The target is a toxin from Enterobacterales.

Target sequence: MLVKKINLTPKALEDLENIWFYSQQHFGMNKADEYINRISAIFDVLSQHEIGTRRDELGENILSIPIEKHVIFFISSPLDIVIIRILNQAQDINITTFWK

Starting minibinder: MSEEEKELGKKILKWARKYYKKLDKLLEEEGLDDLEEIILSIFSGARPSRRVRELAKELKEELEKIRKENPRASKGFMNIALEQFEKVAEEEEQ

Structure prediction before any mutation:
């Protein structure tokens, strides 16, 4: 079975840190870690399975998958998964803010 | 949640934001301040620059020190960050 390498863009890592900090401040370190671990578990699923919803309006090959209060945006290639952004489901998403 | 846990969380956040500043500046200097160009670089198989790899190594070492000093510190975000920094820092050595 081929397992793809997970890559996070600098912006995706920053998105994760902001998610962690919000959770840590409101619910404590254990709850924040548990939520980040659940997000990371989705990364593992993406490395092994071809899933996700096409988001052509954001760019070619952009896929998304929801996780609780957030949406993971990524691109899949034969050898790699690139996590681009992890945004709150309530956010208005447009092509300009997505890529910045 | 204890005051010590709150302060540790703030310490980790300060470290992370310092890292983002250093990384953003470095990527701007290398002409990689466009997220799409970063993605294309990854797909092309281009290895990170020496300066980026050195920054990743520095930050990996700092984060490992924080974990050693705080064995019960955050494991979720720190684990993801360490794995990413390890991949970037050691790509040249394989």
């Amino acid at each position: 079975m081929l397992v793809k390498k997970i890559n996070l863009t600098p912006k995706a890592l920053e998105d994760l840190e902001n998610i962690w900090f919000y959770s840590q401040q409101h619910f404590g370190m254990n709850k924040a870690d548990e939520y980040i671990n659940r997000i990371s578990a989705i990364f593992d699923v993406l490395s092994q399975h071809e899933i996700g919803t096409r988001r052509d309006e954001l760019g070619e090959n952009i896929l998304s998958i929801p996780i609780e209060k957030h949406v993971i945006f990524f691109i899949s290639s034969p050898l790699d998964i690139v996590i681009i952004r992890i945004l709150n489901q309530a956010q208005d998403i447009n092509i300009t803010t997505f890529w910045k | 949640m204890s005051e010590e846990e709150k302060e540790l969380g703030k310490k980790i956040l300060k470290w992370a934001r310092k890292y983002y500043k250093k990384l953003d500046k470095l990527l701007e200097e290398e002409g990689l301040d466009d997220l799409e160009e970063i993605i294309l670089s990854i797909f092309s198989g281009a290895r990170p620059s020496r300066r980026v790899r050195e920054l990743a190594k520095e930050l990996k070492e700092e984060l490992e020190k924080i974990r050693k000093e705080n064995p019960r510190a955050s494991k979720g975000f720190m684990n993801i960050a360490l794995e990413q920094f390890e991949k970037v820092a050691e790509e040249e050595e394989q």

All structures and binding changes here are computed rather than measured, reflecting a prediction of each variant's interface.

How would you describe the impact of F77→L, at a binder helix 4 position that rests against the target's L13, L16, E17 and W20? Strongly negative, by prediction. The variant cannot be placed on the target with confidence, perhaps because leucine covers less of this helical surface than an aromatic ring. The starting design remains the template, the best design so far, on which each variant is built and judged.

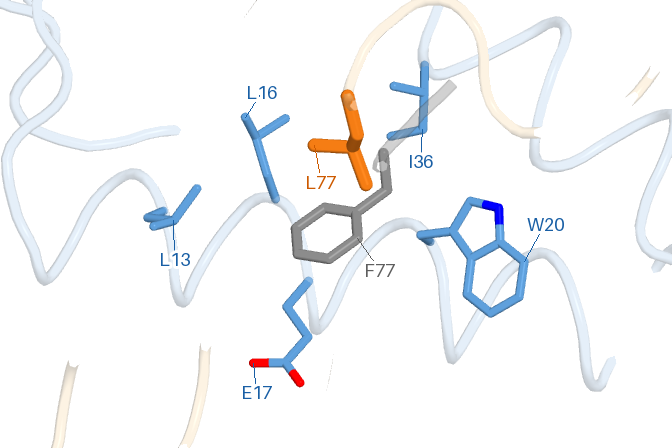
F77→L beside target L13, L16, E17 and W20, with the old side chain gray, the new one orange and target residues blue. Each close-up shows one of several predicted models, with close polar atoms joined by dashes; the discussion ignores those that don't recur across predictions.

Assume E36→L is introduced in binder helix 2, where the glutamate lies against target W99. Is binding predicted to drop? Yes, steeply, and no reliable binding mode emerges. Leucine may seem a natural partner for tryptophan, but this position could need a polar or charged tip.

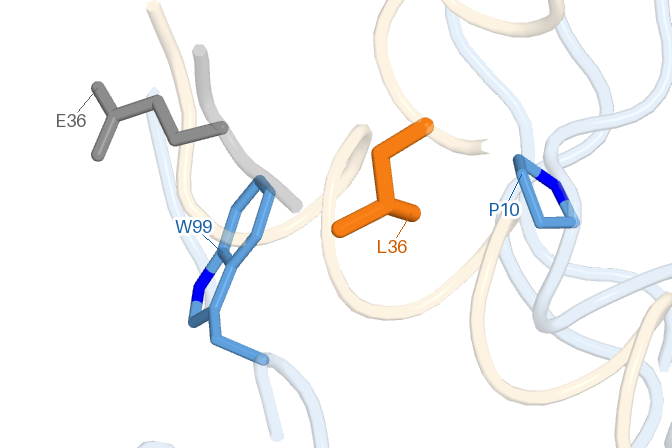
E36→L laid onto the template's pose, with target P10 and W99.

Would S74→Y make the binder better, given that this loop serine hydrogen-bonds to target W20 and D33 and touches W20 and M29? Probably not; it looks far worse. The modelled placement becomes uncertain. Tyrosine keeps a hydroxyl, but its ring likely crowds the site and carries that group beyond its partners.

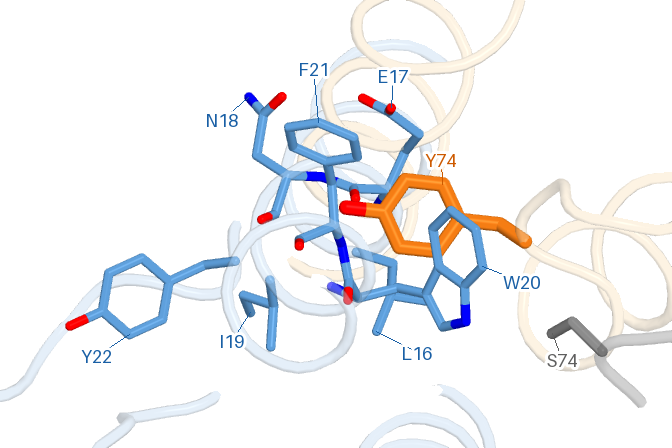
S74→Y laid onto the template's pose, with target residues L16 through Y22.

Is I42→T a gain or a loss, at a binder helix 2 position touching target N7 and V82? Seemingly a large loss, with no dependable complex predicted. Threonine is branched like isoleucine but smaller and more polar, so it presumably makes a poorer neighbour for the target's valine.

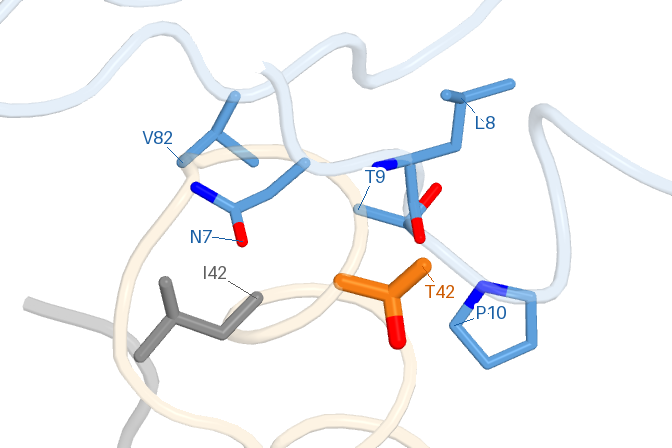
I42→T laid onto the template's pose, near target N7, P10 and V82.

What's the verdict on M1→L, where the binder's first residue leans on target G28? Unfavourable, with much weaker predicted binding. The variant finds no convincing position on the target. One small contact at the chain's end does not explain so large an effect.

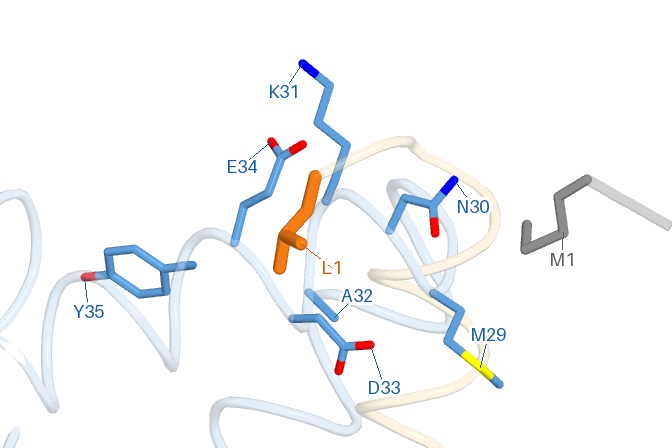
M1→L laid onto the template's pose, with target residues M29 through Y35.

Y20, in binder helix 1, hydrogen-bonds to the backbone of target L13 and rests on E14. How would you describe the impact of Y20→F? Positive, the prediction says. The hydrogen bond goes with the hydroxyl, and the ring lies against target L13 and E14, suggesting that nonpolar contact is worth more here than that bond. Y20→F enters the template.

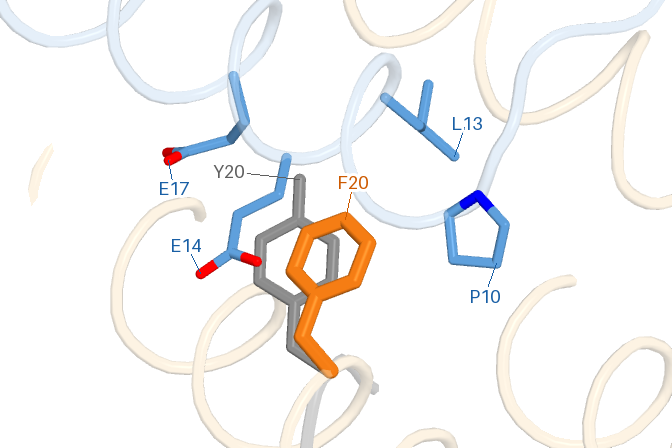
Y20→F with target P10, L13, E14 and E17.

Assume L13→H is introduced in binder helix 1, replacing a leucine that touches target F21. Is binding predicted to drop? No, it's predicted to rise sharply. Histidine keeps the F21 contact while also touching and hydrogen-bonding to target E17. Elsewhere, binder E5 gains a hydrogen bond to the backbone of target M29, and binder K10 meets target F21 and Q25. A polar ring plausibly suits a spot where acidic and aromatic side chains sit together. The template now carries Y20→F + L13→H.

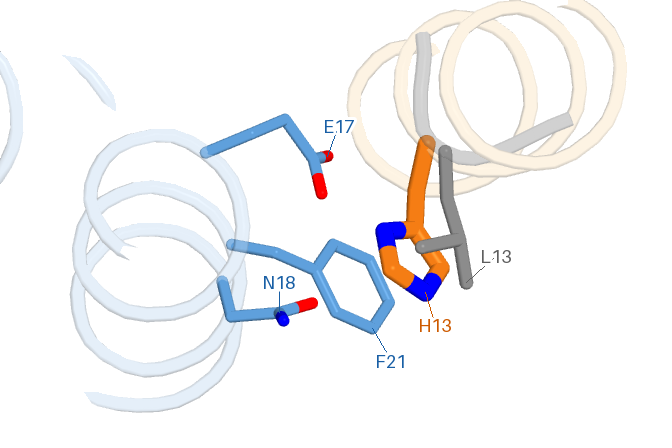
The binder's L13→H with target E17, N18 and F21.

Would I39→V, at a helix 2 position against target I84 and W99, make the binder better? Probably not; predicted binding looks unchanged. Valine holds on to I84 but loses W99, and binder I38 loses its contact with target P10. The remaining hydrophobic contacts apparently suffice. The template keeps I39.

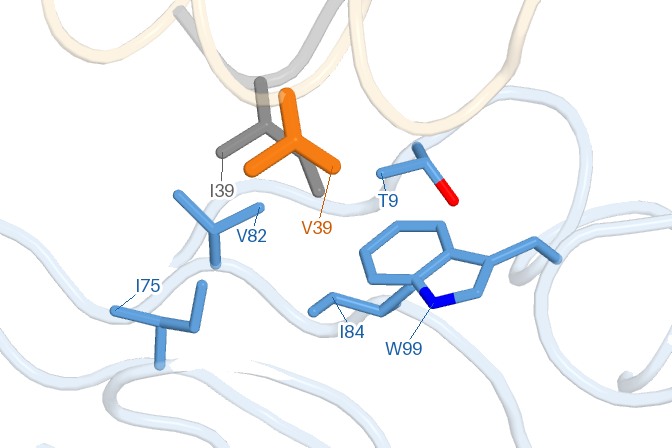
I39→V with target I75, V82, I84 and W99.

In your view, is E93→K a gain or a loss, near the binder's C-terminus where the glutamate has no lasting target contact? Seemingly neither; a predicted wash. Lysine finds no regular partner either, which is probably why reversing the charge matters so little.

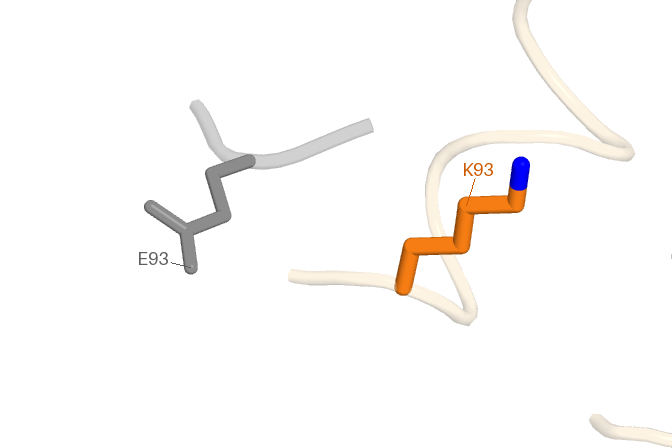
E93→K with the template laid onto the variant's pose and no target residue close enough to draw.

What's the verdict on I80→F, where the isoleucine in binder helix 4 touches target L16? Neutral: modelled binding is about the same. The ring reaches target L8, L13, L16 and F43. Binder S74 gains contact with target M29, and binder F77 a backbone hydrogen bond to target D33. However, S74 loses its hydrogen bond and contact with target W20, and F77 parts from target L13. Gains and losses may cancel, and I80 stays.

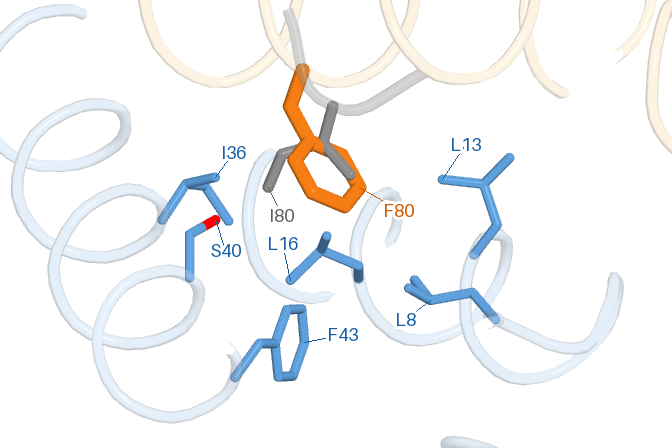
I80→F with target L8, L13, L16 and F43.

E5, in binder helix 1, hydrogen-bonds through its backbone to target Q24, bonds to the backbone of target M29 and also rests against that residue. How would you describe the impact of E5→Y? Very negative, by prediction. Tyrosine still touches M29, but both hydrogen bonds disappear, and binder M1 loses target Q24, Q25 and G28. Those bonds likely help hold down this end of the helix.

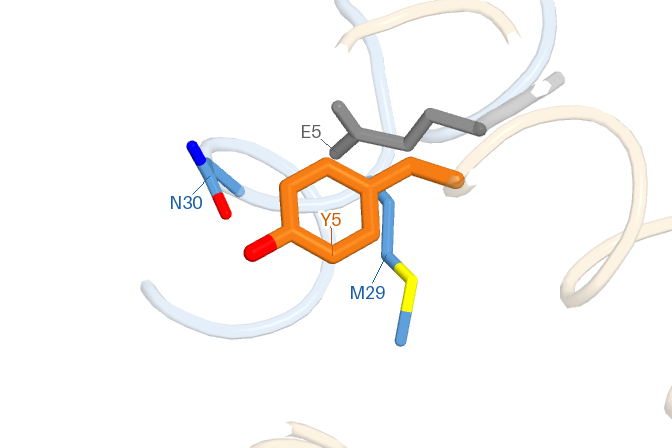
E5→Y near target M29 and N30, with the template laid onto the variant's pose.

Assume G9→W is introduced in binder helix 1, where glycine only grazes target W20, F21, Q24 and Q25. Is binding predicted to drop? Yes, by a wide margin. Tryptophan contacts W20 and Q24, but binder M1 loses target Q25 and G28, and binder E5 loses its backbone bond to Q24. The added bulk probably wedges apart helices that glycine lets sit close.

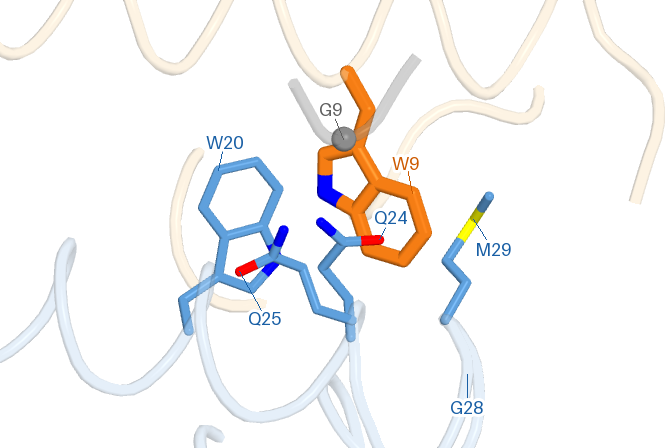
G9→W with target W20, Q24, Q25, G28 and M29.

Would F77→K make the binder better, replacing the ring that lies across target L13, L16, E17 and W20? Probably not; it looks far worse, with no trustworthy placement predicted. Lysine could in principle pair with E17, yet it fares badly just as leucine does, which points to a need for the broad aromatic face.

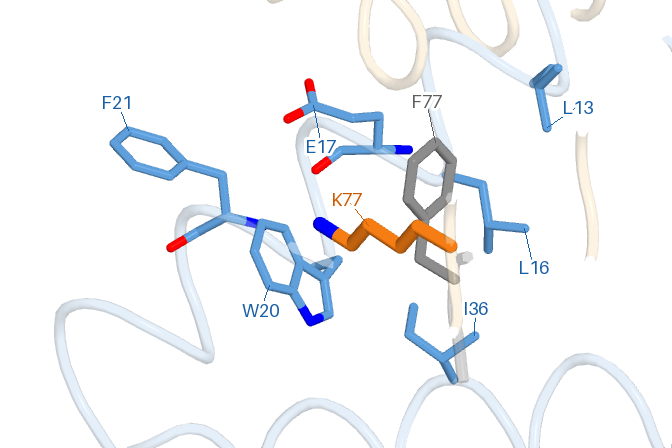
F77→K laid onto the template's pose, with target L13, L16, E17 and W20.

The binder's own D33 sits in a loop without a persistent target contact. Would you call D33→Q a gain or a loss? Seemingly neither, as computed binding holds level. Glutamine does not engage the target either, so this charge appears to matter little to the interface.

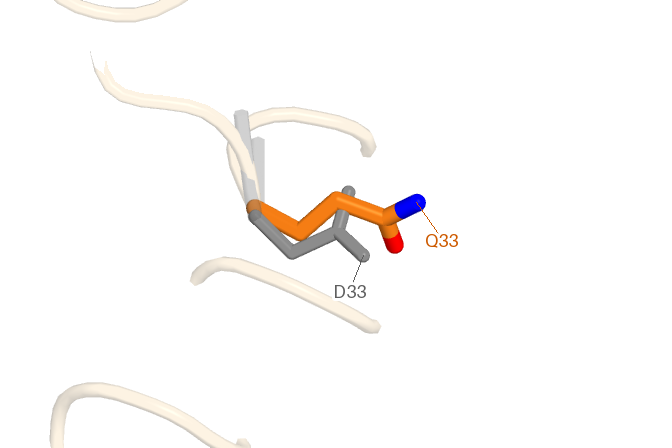
The binder's D33→Q, with no target residue near enough to show.

What's the verdict on M1→H, now that the template's methionine touches target Q24, Q25 and G28? Neutral, with predicted binding about unchanged. Histidine merely brushes G28, so the methionine's contacts seem dispensable in this template. M1→L is a variant of the starting design, and that different background may account for the contrast, though the contacts do not settle it. M1 stays.

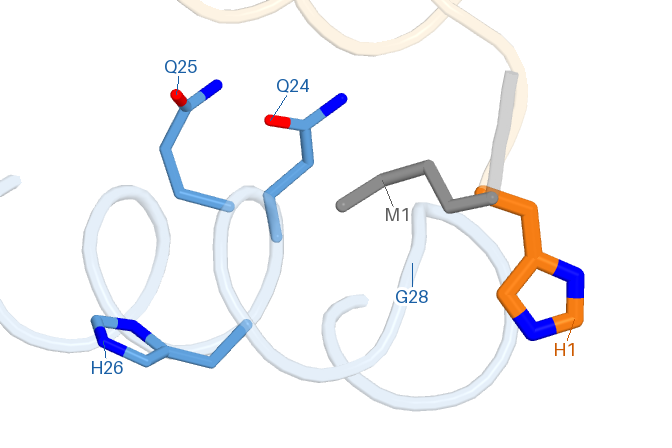
M1→H with target Q24, Q25, H26 and G28.

How would you describe the impact of L59→A, in binder helix 3, where leucine makes no consistent contact with the target? Positive, according to the prediction. Alanine has no such contact either, but binder F77 gains target I36, and binder Q84 gains target L13. Meanwhile binder F20 and I38 lose target E17 and P10 respectively, and binder S74 loses its hydrogen bond to target W20. A smaller side chain may let the helices settle differently, although the cause is unclear. L59→A joins the template.

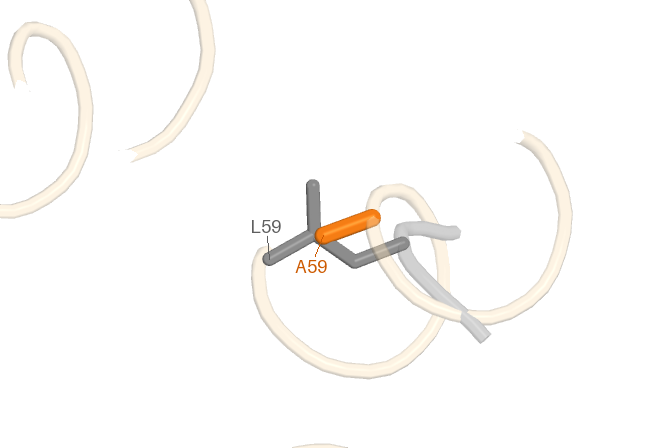
L59→A, with no target residue close enough to draw.

Assume I80→L is introduced, where the binder's isoleucine still touches target L16. Is binding predicted to drop? No, it's predicted to stay level. Leucine only skims target L13, L16, I36 and S40. Together with I80→F, this suggests a position that accepts several hydrophobic shapes. The template keeps isoleucine.

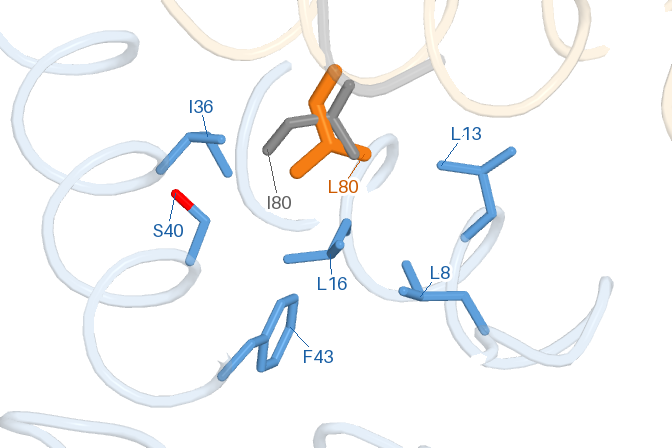
I80→L with target L13, L16, I36 and S40.

Would S49→P make the binder better, at a loop serine with no stable target contact? Probably not; the prediction looks unchanged. Proline has no target partner either, though binder I38 regains target P10. The loop seems to tolerate the stiffer residue without benefit, and the substitution is not carried forward.

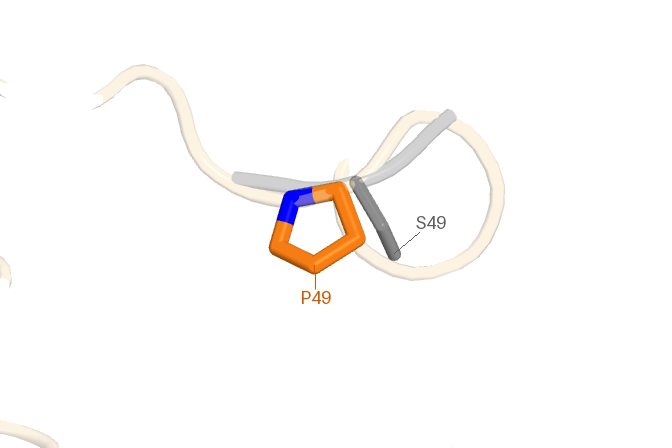
S49→P, with no target residue near enough to show.

The best design overall carries L13→H + Y20→F + L59→A. Its interface is modelled with confidence, and it is predicted to bind far better than the start.

Final sequence: MSEEEKELGKKIHKWARKYFKKLDKLLEEEGLDDLEEIILSIFSGARPSRRVRELAKEAKEELEKIRKENPRASKGFMNIALEQFEKVAEEEEQ

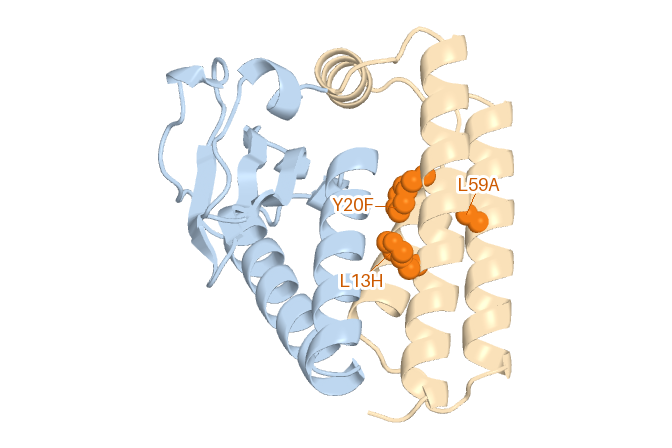
The whole final complex, with the target pale blue, the binder pale orange and the side chains from L13→H + Y20→F + L59→A as orange spheres.

So what does this target want from a binder? Along binder helix 1, the predictions favour a hydrogen-bonding ring, histidine, at position 13 against target E17 and F21, and phenylalanine at 20 against target L13 and E14. They also favour keeping glutamate at 5 for its hydrogen bonds and glycine at 9 for close approach. In helix 2, they favour hydrophobic residues at 39 and 42 facing target I84 and V82, with glutamate retained at 36 beside target W99. Further along, they prefer a small polar residue at 74 near target D33 and an aromatic ring at 77 over target L16, E17 and W20. Position 80 accepts varied hydrophobic side chains, and away from the interface alanine is preferred to leucine at 59.

The predictions argue against bulky rings at binder positions 5, 9 and 74, leucine at 36, a small polar residue at 42 and loss of the ring at 77, and they suggest caution with leucine at 1.